# Nanobody substitutions against a Nitzschia single-stranded DNA binding protein

The surface this nanobody covers is a stretch of β-strands and neighbouring loops on a single-stranded DNA binding protein from Nitzschia. It mixes aliphatic and aromatic side chains with polar and charged ones.

The target, possibly one domain of the full protein: MVKINLFSGSIKILEDSYHSLVTKDYKIIIAPASIIYQKQCKQISIIVWKHLEYQKHLKDRFFVSNKYLLVEGYLSFKNQAIISNMPKKKKHLVLKITKAYEIYKPF

The starting nanobody (VHH): EVQLQASGGGLVQAGGSLRLSCAASRSIENFLSLGWYRQAPGKQRELVASIIIFVGTIYPDSVKGRFAISRDNAENTVYLQMNSLKPEDTAVYYCNTRIGRYSEFWGQGTQVTVSS

Folding the sequences together gives this model.
């Protein structure tokens, strides 16, 4: 049996991202976000492991406050949150993004 | 503001070991990343090891299997265990932490010298 935690959906970036690690080959971008399909938003944390040469389409400007993205990636639960204004919880939903496209606010 | 104090450097023969410590002035439990960098004379500063929230530990190939980063939240301290040291590991070692989008802090360096 194969476990697949695939996600595809629209998100809103809640706060400007930061580059937690930058090397010559890749960078790791982390930001707080919410899933915005319904009136009840689900808050998540996103991780982008961007390969600098092969994933230039993942623009830094996508990961700033109030941007809306259509994304694909993998979901997991983690014990820590990265959002400074979010209520602290022991487990948080984390989305590792593999694809992202800028969109206008869907509502 | 976070103050970082790195220590534990020194002179060691090739094949030896050292353990670096980086004491933080605040709790490190919620830091987004904790890391060690080094800079040899005439070279750019390079990553040696990092603990990144949600990602885990990161090592470049040059130290993988020889170096290990760890932390002790009760002591607010980050460690770098360096084993099987080589002369090319000679550098000033710096600890670094990030706690937010604009909150990155660096410690003062500690010299590591590995003799043949």
């Amino acid at each position: 049996m194969v476990k697949i935690n695939l996600f595809s959906g629209s998100i809103k970036i809640l706060e400007d991202s930061y580059h937690s690690l930058v090397t010559k080959d890749y960078k790791i971008i982390i930001a707080p976000a919410s899933i915005i399909y319904q009136k009840q938003c689900k808050q998540i944390s996103i991780i982008v492991w961007k390969h600098l040469e092969y994933q230039k389409h993942l623009k830094d400007r996508f990961f700033v406050s109030n941007k809306y993205l259509l994304v694909e990636g993998y979901l997991s639960f983690k014990n820590q949150a990265i959002i400074s204004n979010m209520p602290k919880k022991k487990k948080h939903l984390v989305l590792k993004i593999t694809k992202a496209y800028e969109i206008y606010k869907p509502f | 503001e976070v103050q970082l104090q790195a220590s534990g450097g020194g002179l060691v023969q090739a094949g030896g070991s050292l353990r670096l410590s980086c004491a933080a002035s605040r709790s490190i439990e919620n830091f987004l990343s904790l890391g060690w960098y080094r800079q040899a004379p005439g070279k750019q500063r390079e990553l040696v090891a990092s603990i990144i929230i949600f990602v885990g530990t990161i090592y470049p190939d040059s130290v993988k299997g020889r170096f290990a980063i760890s932390r002790d939240n009760a002591e607010n301290t980050v460690y770098l265990q360096m084993n099987s040291l080589k002369p090319e590991d000679t550098a000033v070692y710096y600890c670094n932490t990030r706690i937010g989008r604009y909150s990155e802090f660096w410690g003062q360096g500690t010299q590591v010298t590995v003799s043949s």

Residues are numbered sequentially along each chain, without an antibody numbering scheme. At the start, the binder's CDR2 lies across target strand residues including L21, I28, I47, W49 and V94. CDR1 and CDR2 both reach the target loop around Q80 and I82, while CDR3 meets the segment from E15 to Y18.

All structures and outcomes here are computed, with changes in binding taken from a model's assessment of each interface and never measured. Each round modifies the template, meaning the best design so far, and a variant replaces it only if predicted to bind more strongly.

## Round 1: F31P

In CDR1, the binder's F31 makes no consistent contact with the target. What happens when it becomes proline?

The variant is expected to be a stronger binder and becomes the template. The nanobody repositions, and P31 rests against the target's I82 and I83. Binder I51, F54 and R71 also gain contacts with that target loop. Proline restricts the backbone, so it may hold CDR1 in a shape that suits these isoleucines.

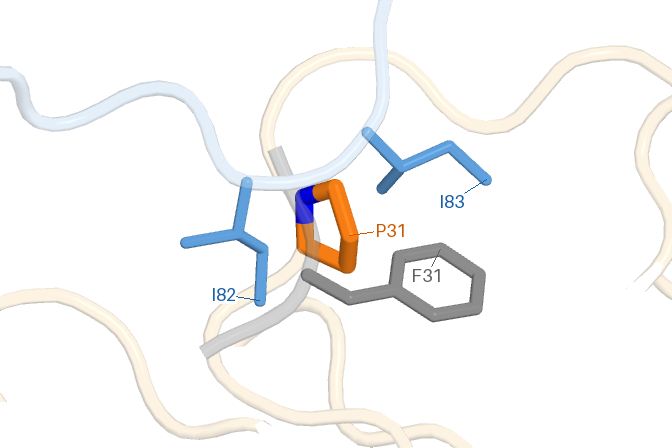
F31P beside target I82 and I83, with the old side chain gray, the new one orange and target residues blue. Here and below, any dashes link polar atoms that lie close in one sampled model; the description keeps to bonds found in a majority of the models.

## Round 2: F54M

The binder's F54, in CDR2, touches target S45, I47, K78, N79, Q80, H92 and V94. How does methionine fare there?

A weaker binder is expected. M54 keeps S45, H92 and V94 and forms a backbone hydrogen bond with N79, but loses I47, K78 and Q80. A slender, flexible chain probably fills this site less fully than a flat ring.

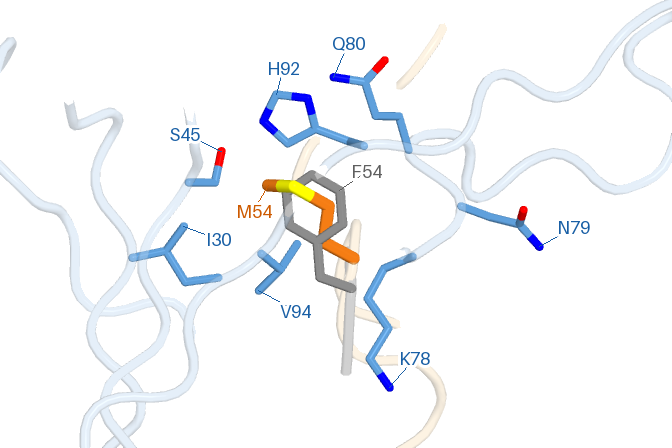
F54M with target S45, K78, N79, Q80, H92 and V94.

## Round 3: L34V, I51L and R101K

Binder L34 in CDR1 touches target I83, and I51 in CDR2 touches I82. R101 in CDR3 lies against D16 and hydrogen-bonds to its backbone. What follows from three conservative substitutions together?

This design is expected to be a stronger binder, and all three are carried forward. V34 and L51 both meet I82, K101 lies against Y18, and binder I58 gains target I28. The fit may improve because shapes change while chemical character is preserved, but no single substitution can take the credit.

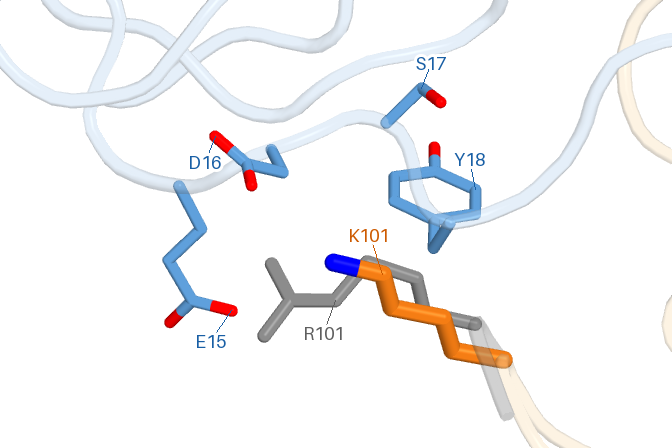
R101K with target E15, D16, S17 and Y18.

## Round 4: S50A, I53F and I58T

Within CDR2, S50 grazes target L21, I53 contacts Q80 and I82, and I58 contacts I28 and W49. What is the effect of alanine, phenylalanine and threonine at these respective positions?

The expectation is a much weaker binder. No reliable binding arrangement emerges, so there are no new contacts to interpret. Crowding at 53 or reduced hydrophobic surface at 58 could contribute, but the effects cannot be separated.

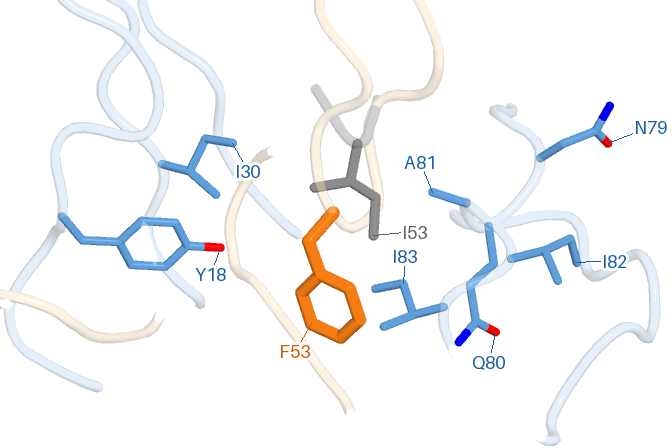
I53F with target N79, Q80, A81, I82 and I83.

## Round 5: K101W

The template's K101 lies against target Y18. What does tryptophan do in its place?

It is expected to make a far weaker binder. W101 reaches target E15, Y18, I30, A31 and P32, but the nanobody moves. Binder V34 and I53 lose I82, and I52 trades L21 for Y18. The bulky ring seems to gain its contacts at the expense of others, and it also removes a positive charge near acidic E15 and D16.

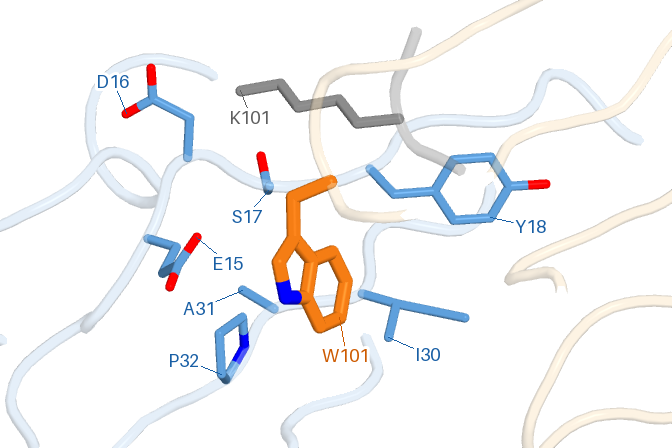
K101W with target E15, Y18, I30, A31 and P32.

## Round 6: I53H, F54N and I58M

Binder I53 touches target Q80 and I82, F54 occupies the site around S45, H92 and V94, and I58 meets I28 and W49. How do histidine, asparagine and methionine compare?

Together they are expected to give a much weaker binder. In an altered orientation, H53 contacts I82 and I83, N54 hydrogen-bonds to Q80 and touches H92, and M58 adds I47. Position 54 loses S45 and V94, while binder I52 leaves L21. The new hydrogen bond probably cannot repay the lost nonpolar contact, though each substitution's share is unknown.

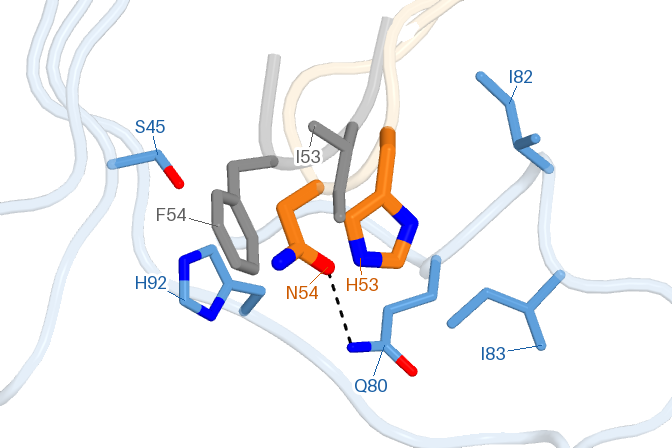
F54N and I53H with target S45, Q80, I82, I83 and H92, the old binder overlaid on the new pose.

## Round 7: V34F, L51Y and F54M

Binder V34 and L51 both touch target I82, while F54 spans the site from S45 to Q80. What if the first two become aromatic and the third becomes methionine?

A far weaker binder is expected. Neither F34 nor Y51 holds a lasting target contact, and M54 keeps only S45 and V94. Binder P31 and R71 also lose the I82–I83 loop. F54M was already unfavorable alone, and the larger rings may add trouble by fitting poorly beside that loop.

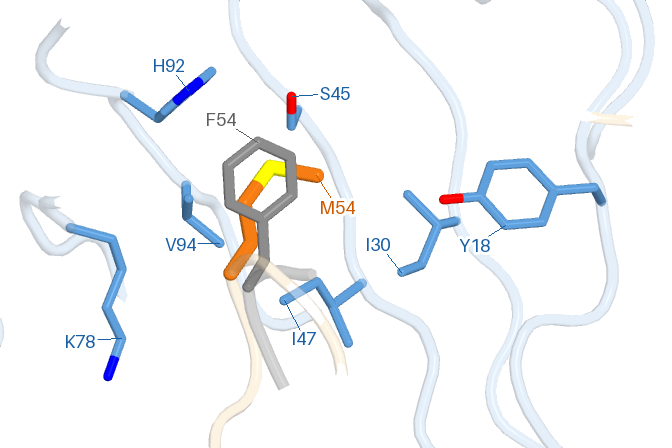
F54M with target S45, I47, K78, H92 and V94.

## Round 8: R98Y

In CDR3, R98 only brushes target Y18 and H19. Does tyrosine change the prediction?

The variant is expected to be a weaker binder. Y98 settles against H19, but binder V34 loses I82. That loss, or the removal of a positive charge, may outweigh the closer local contact.

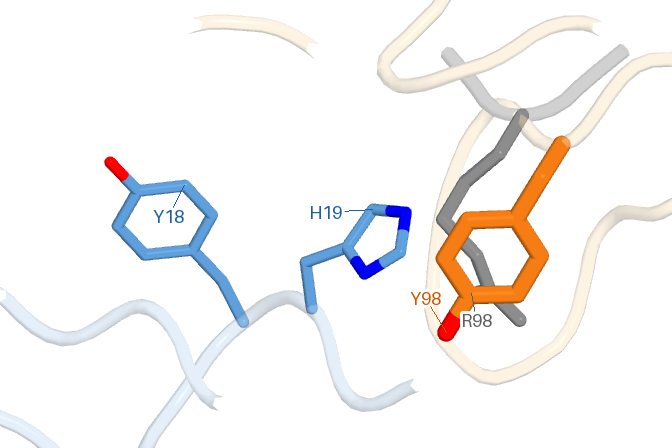
R98Y with target Y18 and H19.

## Round 9: P31E, I52V and F54Y

Binder P31 rests on target I82, I52 on L21, and F54 among S45, K78, H92 and their neighbours. What comes of glutamate, valine and tyrosine here?

The combination is expected to be a weaker binder. E31 only skims I82, V52 touches L21 and I28, and Y54 gains I30 and I47 while losing N79 and H92. Binder S33 gains a hydrogen bond to the backbone of target S20, but V34 loses I82. A looser hold on I82 is a plausible cause, and tyrosine's own effect remains unresolved.

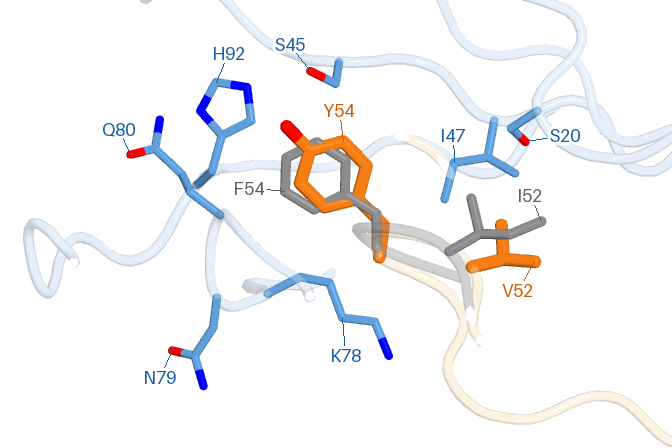
F54Y and I52V with target S20, S45, I47, K78, Q80 and H92.

## Round 10: K101I

How does isoleucine compare with the binder's K101, which contacts target Y18?

It is expected to yield a much weaker binder. I101 loses Y18 and makes only glancing contact with D16 and S17. Together with the tryptophan result, this suggests that a flexible, positively charged side chain suits this acidic edge better than a hydrophobic one.

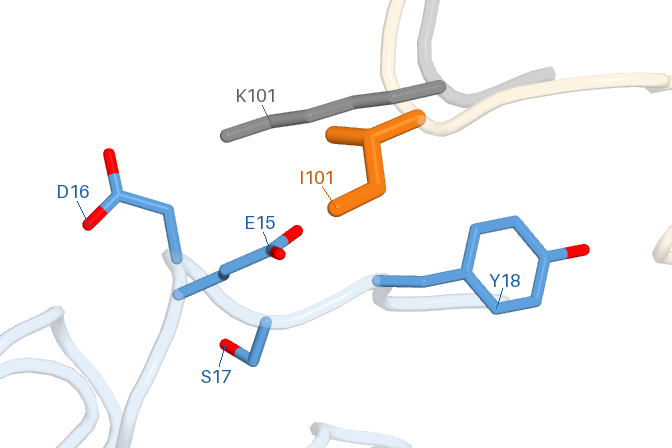
K101I with target E15, D16, S17 and Y18.

## Round 11: L32T

The binder's L32, in CDR1, also lies against target Y18. What happens with the smaller, more polar threonine?

Here the expectation is a weaker binder. T32 still touches Y18, and binder R71 gains a hydrogen bond to the I83 backbone, but P31, V34 and I53 all lose I82. Leucine may help position the surrounding binder residues against that target loop.

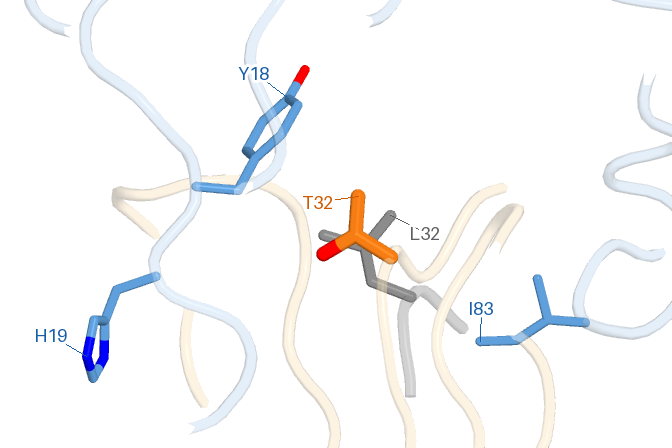
L32T with target Y18, H19 and I83.

## Round 12: I53P

Binder I53 sits against target Q80 and I82. What does proline do at this CDR2 position?

The result is expected to be a weaker binder. P53 keeps both partners, and binder S33 and I52 gain target S20, while I58 loses I28. The contacts offer no clear explanation, although proline may constrain CDR2 unfavorably.

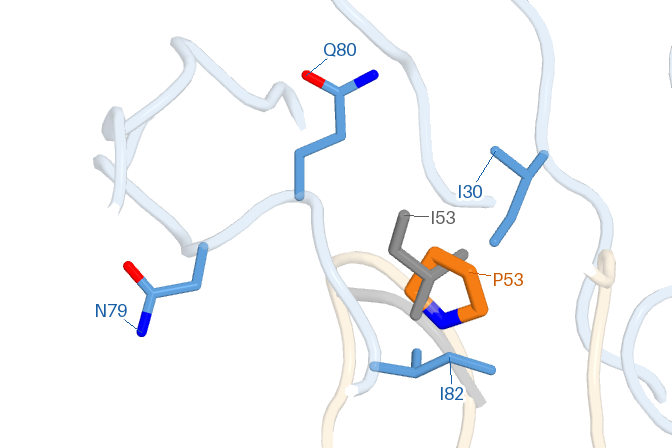
I53P with target I30, N79, Q80 and I82.

## Round 13: I58F

The binder's I58 contacts target I28 and W49. How does an aromatic ring fare beside that tryptophan?

Phenylalanine is expected to make a weaker binder. F58 keeps W49 and reaches L21 and T23, but gives up I28. Branched isoleucine may fit between I28 and W49 better than a broad ring does.

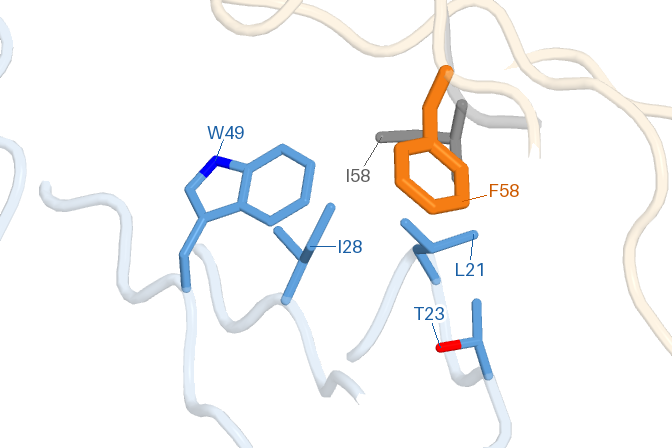
I58F with target L21, T23, I28 and W49.

## Round 14: P31F

Binder P31 touches target I82. What happens if the original phenylalanine returns to the current template?

The reversion is expected to be a weaker binder. F31 again finds no stable partner on the target. This agrees with round 1 and suggests that proline's shape matters more here than hydrophobic bulk.

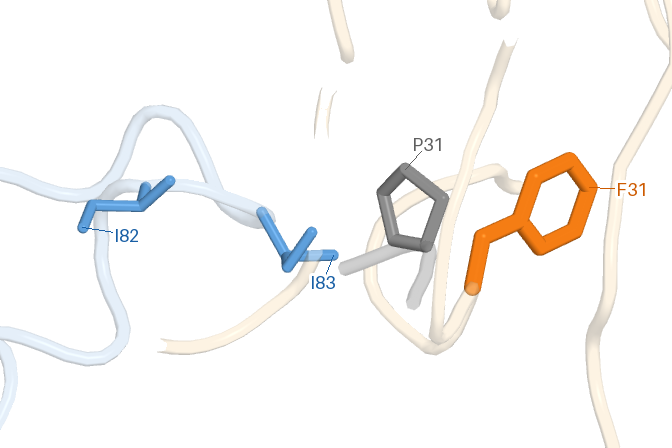
P31F with target I82 and I83.

## Round 15: F54R

The binder's F54 contacts target S45, K78, N79, Q80, H92 and V94. What is the effect of arginine?

A weaker binder is expected. R54 retains only H92, and the nanobody is displaced. Binder L47 gains a backbone hydrogen bond with target V22, but P31, V34 and L51 all leave I82. A charged chain probably suits this partly nonpolar site poorly, especially with target K78 nearby.

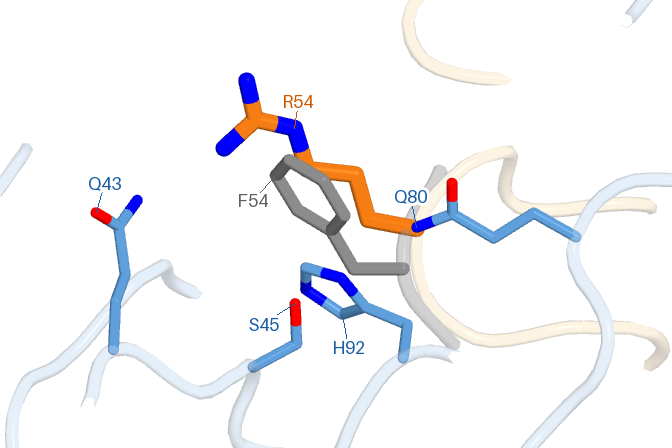
F54R with target Q43, S45, Q80 and H92, the old binder overlaid on the new pose.

## Round 16: G100S

G100 in CDR3 has no regular contact with the target. Does replacing it with serine matter?

The variant is expected to be a stronger binder and takes over as the template. S100 has no regular target contact either, but in CDR1, N30 now touches target A81 and hydrogen-bonds to the Q80 backbone. Serine may steady CDR3 by limiting backbone freedom, though the contacts do not reveal how this would affect CDR1.

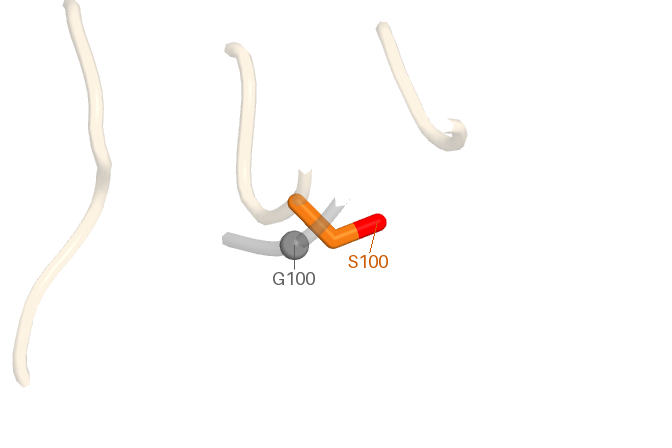
G100S, with no target residue close enough to be drawn.

## Round 17: I52T

Binder I52 lies against target L21. Threonine is also β-branched but carries a hydroxyl, so how does it compare?

It is expected to give a far weaker binder. T52 leaves L21 and merely grazes Y18 and I30 as the nanobody reorients. Binder N30 loses Q80 and A81, and F54 loses S45. The hydrophobic contact with L21 likely helps anchor the whole arrangement.

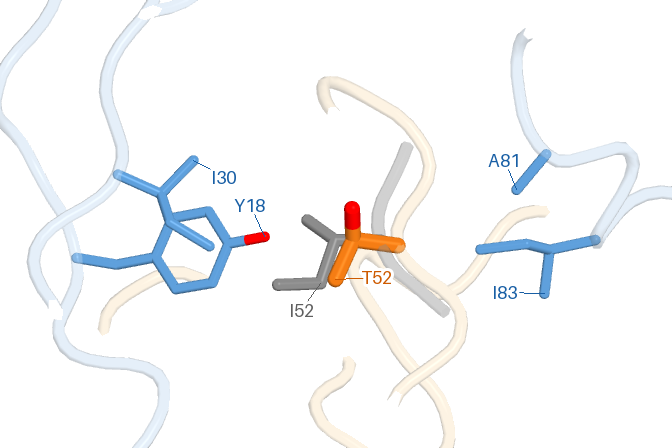
I52T with target Y18, I30, A81 and I83, the old binder overlaid on the new pose.

## Round 18: N30P

The binder's N30 touches target A81 and hydrogen-bonds to the backbone of Q80. What follows when it becomes proline?

This design is expected to be a weaker binder. P30 contacts target M86 instead of either former partner. Proline cannot donate a hydrogen bond, which probably accounts for part of the difference.

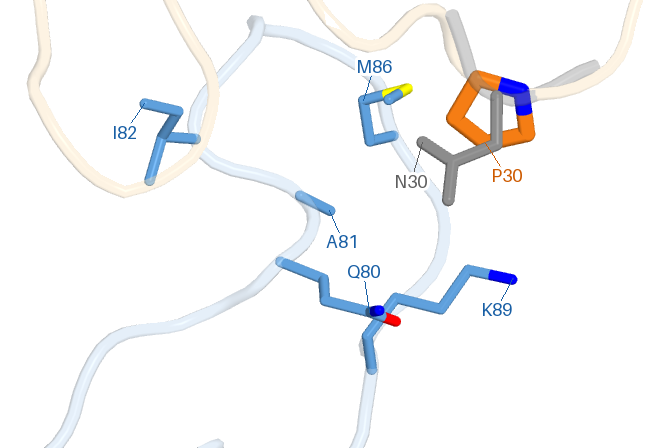
N30P with target Q80, A81, I82 and M86.

## Round 19: V55E

In CDR2, V55 contacts target I28 and I47. How does glutamate fare there?

The expectation is a much weaker binder. E55 touches I47 and hydrogen-bonds to W49, but loses I28, and binder N30 loses Q80 and A81. Placing a charge against this hydrophobic patch likely costs more than the hydrogen bond returns.

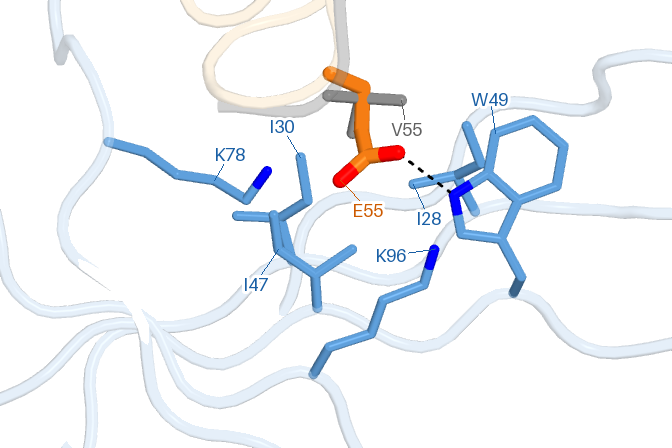
V55E with target I28, I47, W49, K78 and K96.

## The resulting design

The best design overall is the template from round 16, carrying F31P, L34V, I51L, G100S and R101K. It is expected to be a much stronger binder than the starting nanobody, with moderate confidence in its modelled interface.

Its sequence: EVQLQASGGGLVQAGGSLRLSCAASRSIENPLSVGWYRQAPGKQRELVASLIIFVGTIYPDSVKGRFAISRDNAENTVYLQMNSLKPEDTAVYYCNTRISKYSEFWGQGTQVTVSS

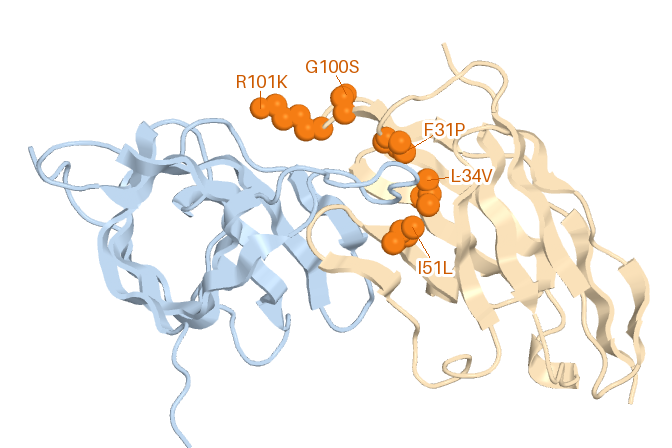
The whole final complex, with the target pale blue, the binder pale orange and side chains that differ from the start shown as orange spheres.

## What this target wants from a binder

On the target's strands, the predictions favor a hydrophobic CDR2. Binder I52 covers L21, V55 meets I28 and I47, and I58 meets L21 and W49. Phenylalanine is preferred at 54, among S45, I47, H92 and V94.

Around target I82, they favor compact nonpolar side chains: P31, V34, L51 and I53, although V34 and L51 were introduced only as part of a group. Binder N30 adds a hydrogen bond to the Q80 backbone.

Near target Y18, they favor L32, R98 and a flexible positive side chain at 101. In the final model, K101 touches Y18, forms a salt bridge with E15 and hydrogen-bonds to the D16 backbone. Serine is preferred over glycine at 100, apparently indirectly.

The predictions argue against threonine at 32 or 52, glutamate at 55, methionine or arginine at 54, hydrophobic replacements at 101, proline at 30 or 53, and aromatic rings at 31, 58 or 98. New contacts often accompany weaker predicted binding when the hold on target L21, I28 or I82 slips.